# Tuning a nanobody against LptA

The target was the lipopolysaccharide transport protein LptA from Desulfurispira natronophila: MLTYWVSATYANTVNRSTVESDHLEISAQTGESKFWGNVVFESPQYLLYSGYLLVKSQKDDGDRWQVKELHAWDEVRLLYEDKRGFSDELFYYHDEQIIELVGNARLVDNTGSMEAPLITIYEPTGEVVVKGDEHQRIRVIFED

The starting nanobody was: EVQLVESGGGLVQAGGSLRLSCVASGIPLSSSDIAWYRQPPGNERDWVATIAEDKPFYADSVKGRFTVSRDNAKNTLYLQMNSLEPEDTATYYCWDFDRQIWGQGTLVTVSS

A model of the two together, with the target as the first chain:
Amino acid sequence: MLTYWVSATYANTVNRSTVESDHLEISAQTGESKFWGNVVFESPQYLLYSGYLLVKSQKDDGDRWQVKELHAWDEVRLLYEDKRGFSDELFYYHDEQIIELVGNARLVDNTGSMEAPLITIYEPTGEVVVKGDEHQRIRVIFED
Amino acid sequence: EVQLVESGGGLVQAGGSLRLSCVASGIPLSSSDIAWYRQPPGNERDWVATIAEDKPFYADSVKGRFTVSRDNAKNTLYLQMNSLEPEDTATYYCWDFDRQIWGQGTLVTVSS
Repeated sequence: MLTYWVSATYANTVNRSTVESDHLEISAQTGESKFWGNVVFESPQYLLYSGYLLVKSQKDDGDRWQVKELHAWDEVRLLYEDKRGFSDELFYYHDEQIIELVGNARLVDNTGSMEAPLITIYEPTGEVVVKGDEHQRIRVIFED
Repeated sequence: EVQLVESGGGLVQAGGSLRLSCVASGIPLSSSDIAWYRQPPGNERDWVATIAEDKPFYADSVKGRFTVSRDNAKNTLYLQMNSLEPEDTATYYCWDFDRQIWGQGTLVTVSS
């Protein structure tokens, strides 16, 4: 089991993220870490499952490694709040504060579900933007 | 048949505590993602707390005051509510994510 700290302004234990997997490969030259085999990423806000996870990090001004990007693939499942997300791939971009569910994306909560090739979640607001493409239209199912 | 039944609601003074229960039948709660919602009078349902994969999640309005937990032996989900405020007055529901089913609700009234 490997523990990875995600730095935040004035960080404490609340901002800690961890990754569990069967395997890990680390590049000291790029700061990239590749996890695979039953990957579980956990942060205070999210629980993420996948077959693979690539973590791209960058040193901040205080010489601490900060997660800049996450790329998960192979049966992605994201849990947060009252929602579950499913997709082929997931991208997290720290500077943009967004999460993208890409490929056969689905987001489900108590009101229903939405399906699209791309679902974007904006972390600061919780706003969700759903986009179709030339191959797949958006589908929304309302439950009540 | 799968069924969720909430209980433990009632009248309580501000600053008080209540413990709500959600008893499940027909499914094992140990393998379920379950959430608490509340519906204040005249308003829409609001998410309160979730327990999913044994990890709790909380709405900002209840963090530090409410605790979600479950007892697998009793197939029961709990919501411990402390430091209650009049704004917590609502009908509280549990909801099973995988089966998309609601309980019938239990009323909590917090008086000042």

The site lay across LptA strands and loops, where the largely hydrophobic L47, Y49 and L79 sat among charged residues such as E42, R77 and R84. The nanobody approached with all three CDRs and part of its framework. Residues were numbered sequentially along each chain, not by an antibody scheme. Every structure and every change in binding was computed rather than measured.

## K55G

We began in CDR2 with K55G, which ranked far worse than the start. The lysine had formed a salt bridge with target E42, touched L47 and hydrogen-bonded to the S43 backbone. The variant could not be placed reliably, plausibly because glycine offered neither charge nor reach.

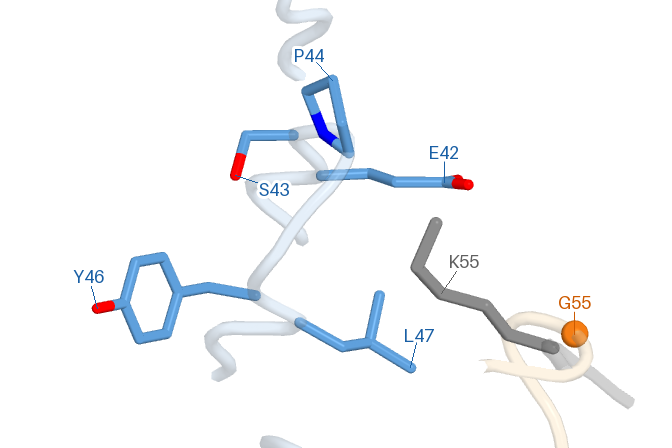
K55G laid onto the earlier pose, with the old side chain gray, the new residue orange, and target residues including E42, S43 and L47 blue. Dashes in these pictures mark polar contacts in a single prediction; the text follows the consensus of the predictions, so the two can differ.

## F97T

In CDR3, F97T gave a poorer predicted binder than the start. Phenylalanine had rested against target R84 and V108, whereas threonine reached only R84. Binder E53 gained contact with target L79, apparently too little to compensate for the missing ring.

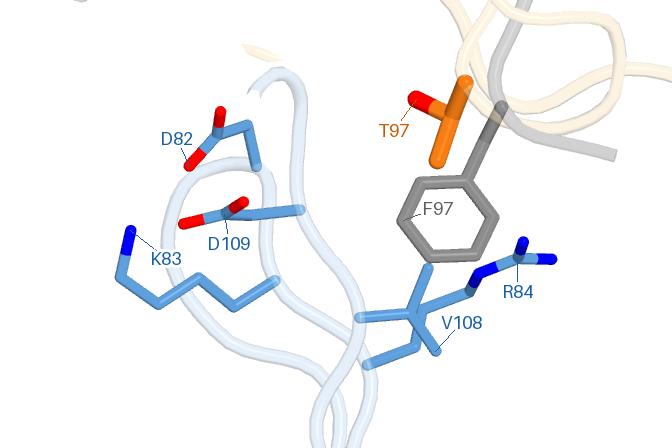
F97T beside target R84 and V108.

## A52G+Q100E

A52G+Q100E ranked far worse than the start. CDR2 position 52 only grazed the target either way, while E100 in CDR3 sat near target E143, suggesting repulsion. Hydrogen bonds from binder Y37 to target D82 and binder K55 to target S43 also disappeared. Neither mutation was tested alone.

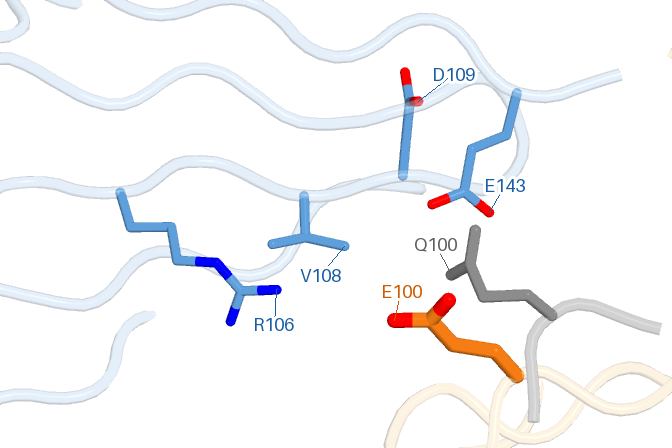
Q100E with target D109 and E143.

## E53L+D98E

The pair E53L+D98E was predicted to be very damaging to the starting design. In CDR2, leucine traded contact with target L47 and a salt bridge to R77 for contact with Y49. In CDR3, the longer E98 lost the bridge to target R84 despite keeping its charge. Either loss could have mattered.

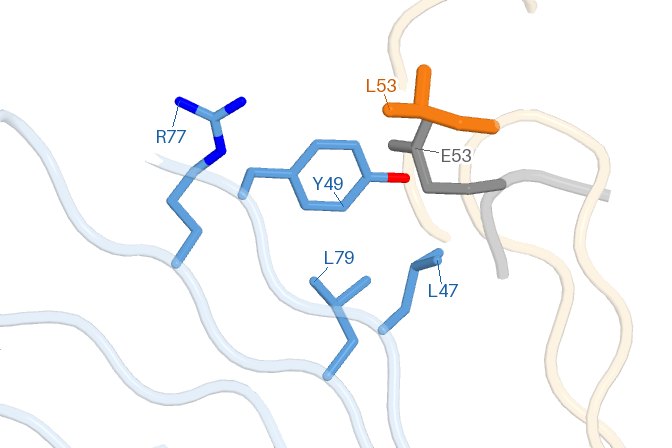
E53L among target L47, Y49 and R77.

## T50K+A52F

With T50K+A52F, both in CDR2, the design ranked far worse than the start. T50 had hydrogen-bonded to the backbone of target E81, and A52 had brushed target L47 and L79. No dependable pose emerged, perhaps because the bulkier side chains lacked room.

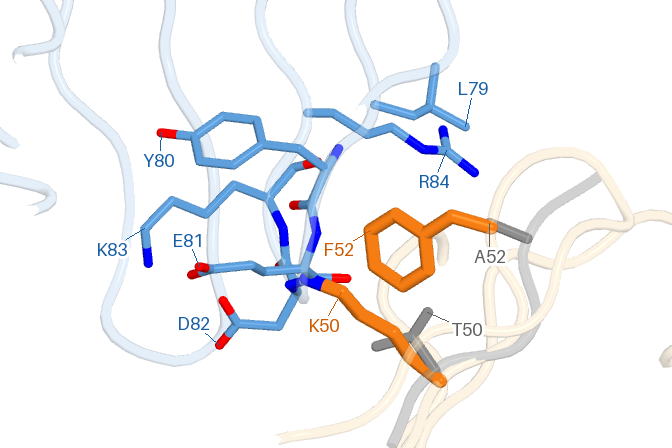
T50K+A52F laid onto the earlier pose, near target L79 and E81.

## E53V

E53V was a poorer predicted binder than the start. Glutamate had touched target L47 and paired with R77, but valine merely skimmed Y49. This single mutation suggested that a long, acidic side chain suited the spot better than a short, hydrophobic one.

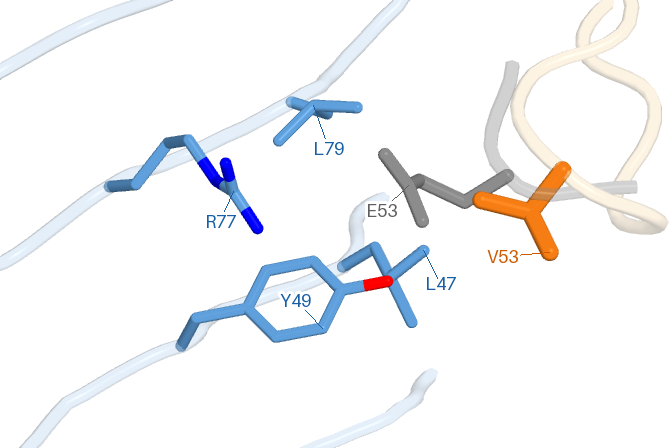
E53V near target L47, Y49 and R77.

## A52G+F57I

A52G+F57I ranked better and became the best design so far. In CDR2, isoleucine kept the ring's contacts with target L79 and Y80 but exchanged Q45 and E81 for Y46 and L47. Binder G52 made only glancing contact.

Binder D33 and T50 now reached target L79, and D33 gained a salt bridge to target R77, although binder Y37 lost its hydrogen bonds to target D82 and N110. The smaller residues may have let the nanobody settle onto the hydrophobic patch, but the credit belonged to the pair.

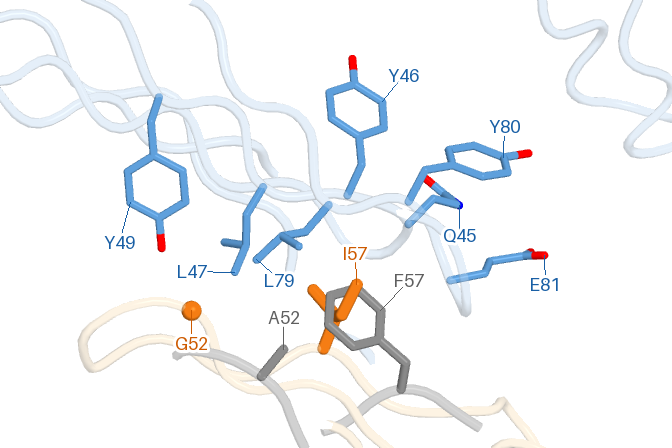
A52G+F57I against target Y46, L47, L79 and Y80.

## D54V

Added to A52G+F57I, D54V ranked far worse. This CDR2 aspartate had made no steady contact with LptA, yet the variant had no reliable pose. The contacts did not explain this; an effect on loop shape was one possibility.

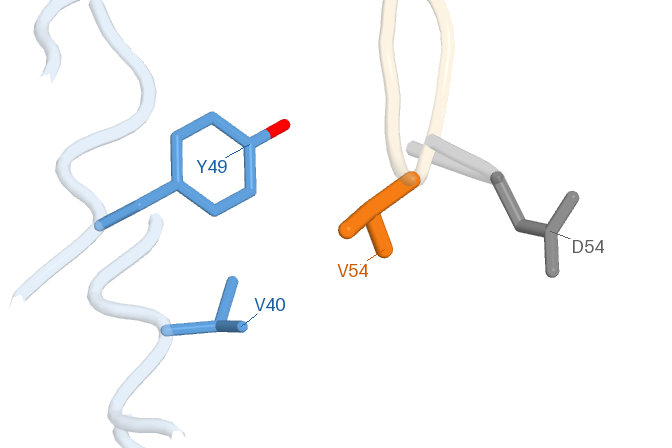
D54V with target V40 and Y49.

## D33S+F97L

D33S+F97L was a much poorer predicted binder than the best design so far. In CDR1, D33 had bridged target R77 and R84, while binder F97 had lain against target D82, K83, R84 and V108. The variant's placement was uncertain, possibly because both residues had helped hold R84.

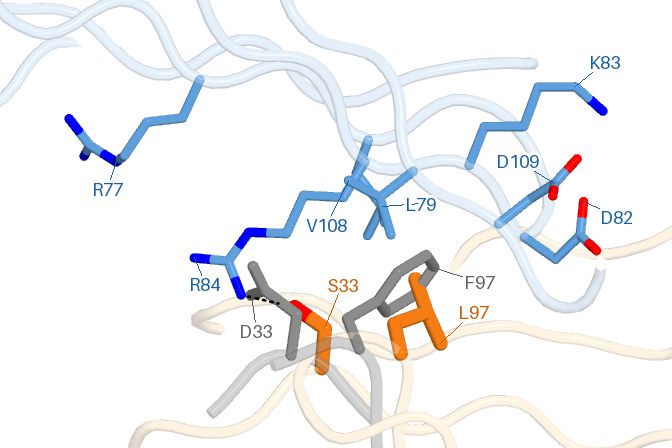
D33S+F97L near target R77, R84 and V108.

## I57M

I57M ranked far worse than the best design so far. Methionine kept target Y46, L47 and L79 but swapped Y80 for Q45. Binder D33 lost contact with target L79, and binder K55 with target V40 and L47. Side-chain shape therefore seemed to matter beyond hydrophobicity alone.

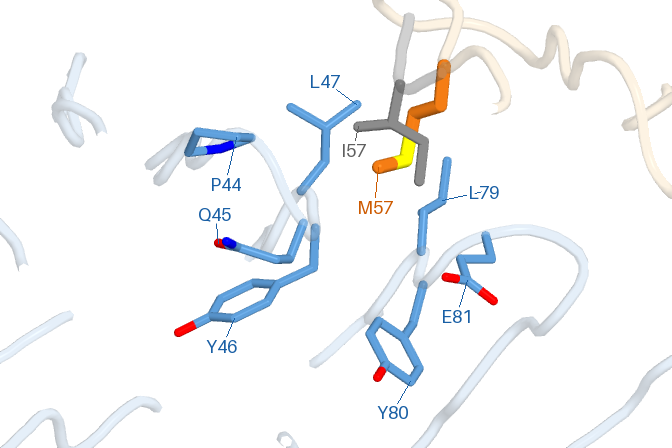
I57M among target Q45, Y46, L47, L79 and Y80.

## D98N

The mutation D98N was predicted to be very damaging to the best design so far. Asparagine, similar in size but neutral, lost the salt bridge to target R84, and binder D33 lost its bridge to target R77. Together with the earlier glutamate, this suggested that position 98 needed both aspartate's charge and its length.

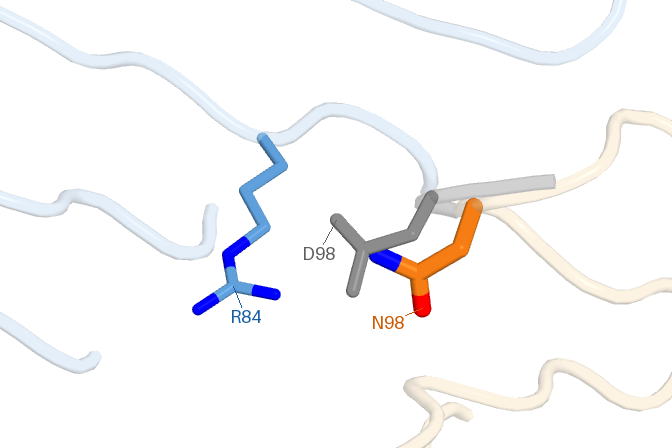
D98N beside target R84.

## W95N

In CDR3, W95N produced a far poorer predicted binder. Tryptophan had covered target D109 and N110, whereas asparagine held no steady contact, and packing also thinned at binder T50, I57 and F97. The broad ring probably helped seat the wider interface.

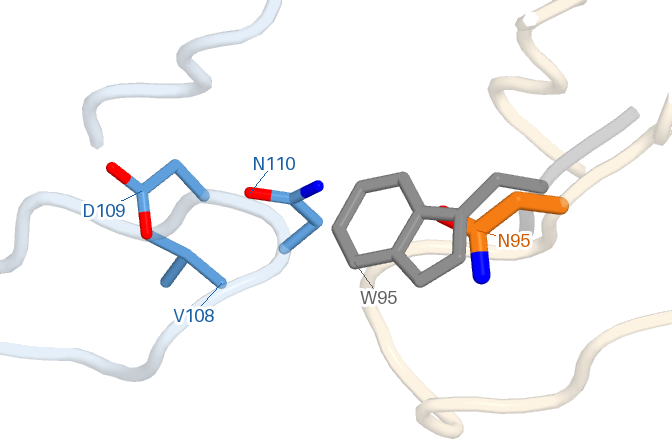
W95N near target V108, D109 and N110.

## T50M+E53I

T50M+E53I ranked far worse than the best design so far. Threonine had touched target L79 and bonded to the E81 backbone, while glutamate had met Y49 and R77. No trustworthy pose was found, perhaps because the nonpolar replacements could supply neither the hydrogen bond nor the salt bridge.

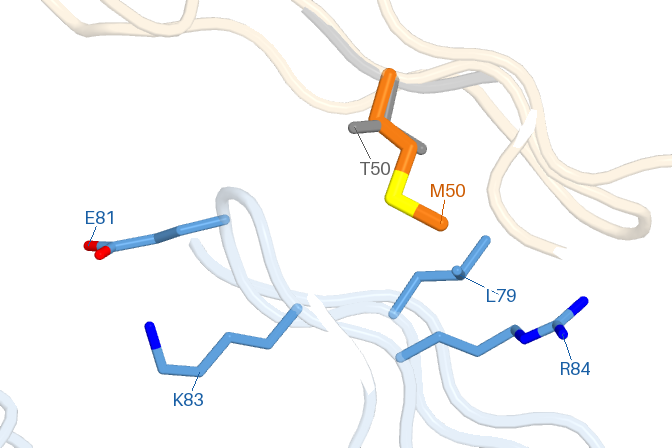
T50M with target L79 and E81.

## T50S+G52N

The combination T50S+G52N was predicted to be highly damaging, and its placement remained unresolved. Serine kept a hydroxyl but lacked the methyl group that may have touched target L79. Asparagine added bulk where glycine had skimmed target L47, Y49 and L79. Their effects could not be separated.

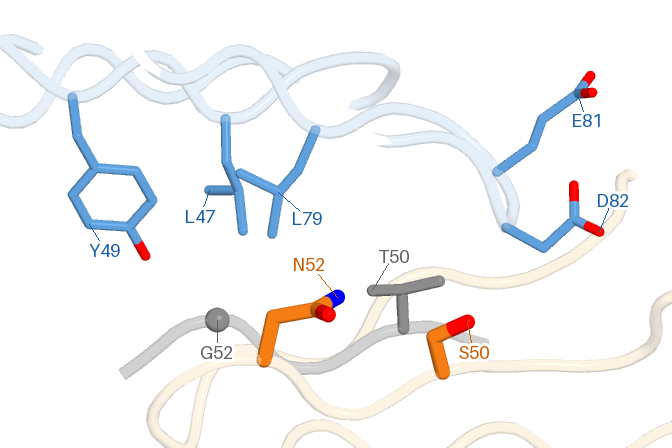
T50S+G52N beside target L47, Y49, L79 and E81.

## P56A

P56A gave a better predicted binder and joined A52G+F57I in the best design so far. The CDR2 proline had only brushed target E42, and alanine brushed L47 as well. Binder E53 gained a backbone hydrogen bond to target Y49, and binder Y37 regained contact with target D82, while binder Q100 lost a hydrogen bond to target D109. Removing proline's constraint may have let the loop adjust.

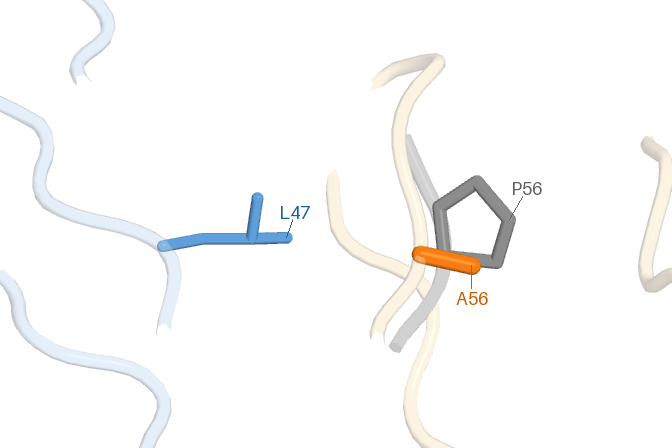
P56A near target L47.

## L29V+K55G

L29V+K55G ranked worse than this updated design. CDR1 position 29 had no steady target contact before or after. The lysine had bridged target E20 and E42 and lain along V40 and L47, where glycine made only faint contact. That loss was the likelier cause, though L29V was not tested alone.

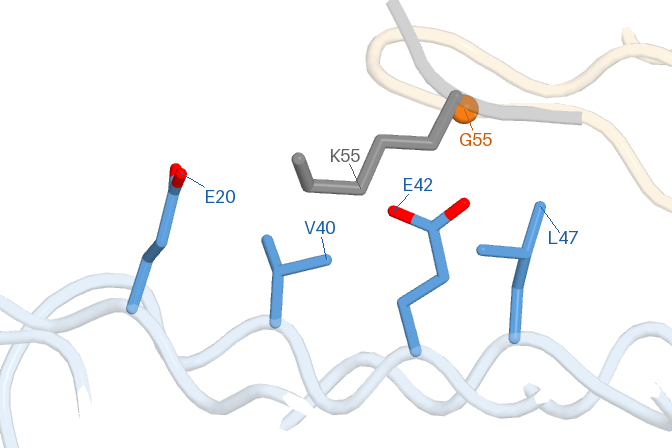
K55G with target E20, V40, E42 and L47.

## K55G+Q100E

K55G+Q100E was a poorer predicted binder than the best design so far. The salt bridges to target E20 and E42 vanished again, and binder position 100, previously grazing target V108 and D109, put a negative charge near E143. A new backbone hydrogen bond from binder D54 to target Y49 apparently did not compensate.

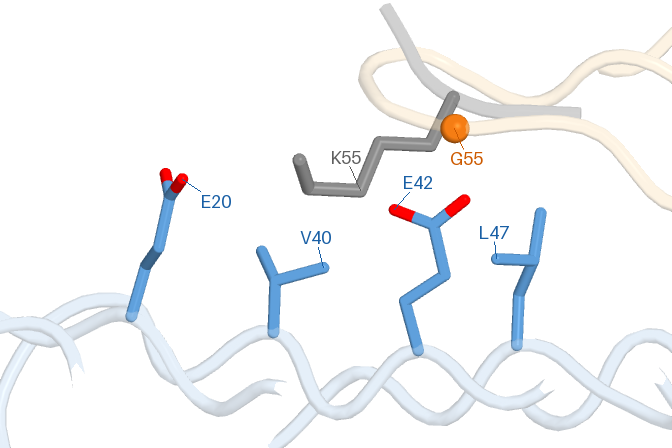
K55G beside target E20, V40, E42 and L47.

## What LptA wanted from a binder

The best design overall carried A52G+P56A+F57I, ranked far better than the start and had a confidently predicted interface. Its sequence was: EVQLVESGGGLVQAGGSLRLSCVASGIPLSSSDIAWYRQPPGNERDWVATIGEDKAIYADSVKGRFTVSRDNAKNTLYLQMNSLEPEDTATYYCWDFDRQIWGQGTLVTVSS

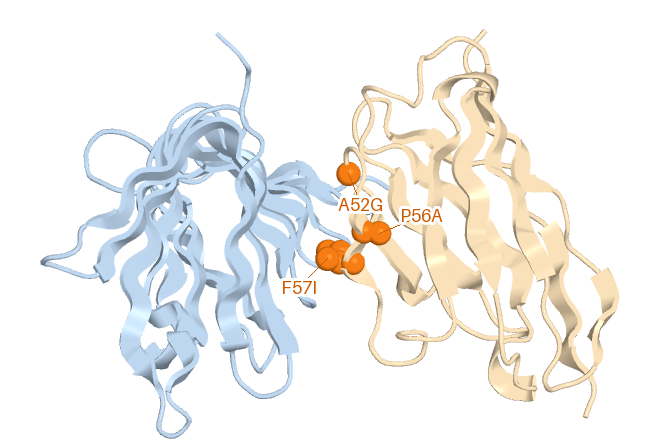
The final complex, with LptA pale blue, the nanobody pale orange and A52G+P56A+F57I as orange spheres.

The predictions favored matched charges around a hydrophobic center. On the binder, acidic D33, E53 and D98 met target R77 and R84, while the long, basic K55 reached target E20 and E42. Binder I57 offered a branched hydrophobic side chain to target Y46, L47, L79 and Y80, and binder T50 a small hydrogen-bonding one to the target's E81 backbone. Aromatic rings suited binder positions 95 and 97, alongside framework Y37, W47 and W102.

The predicted gains all came from trimming CDR2: glycine at 52 together with isoleucine at 57, then alanine at 56. The predictions argued against removing the paired charges, shrinking the CDR3 aromatics, or placing methionine at 57 or valine at 54. Less certainly, since these were tried only in pairs, they also disfavored replacing T50, adding bulk at 52, or putting an acid at 100 near target E143.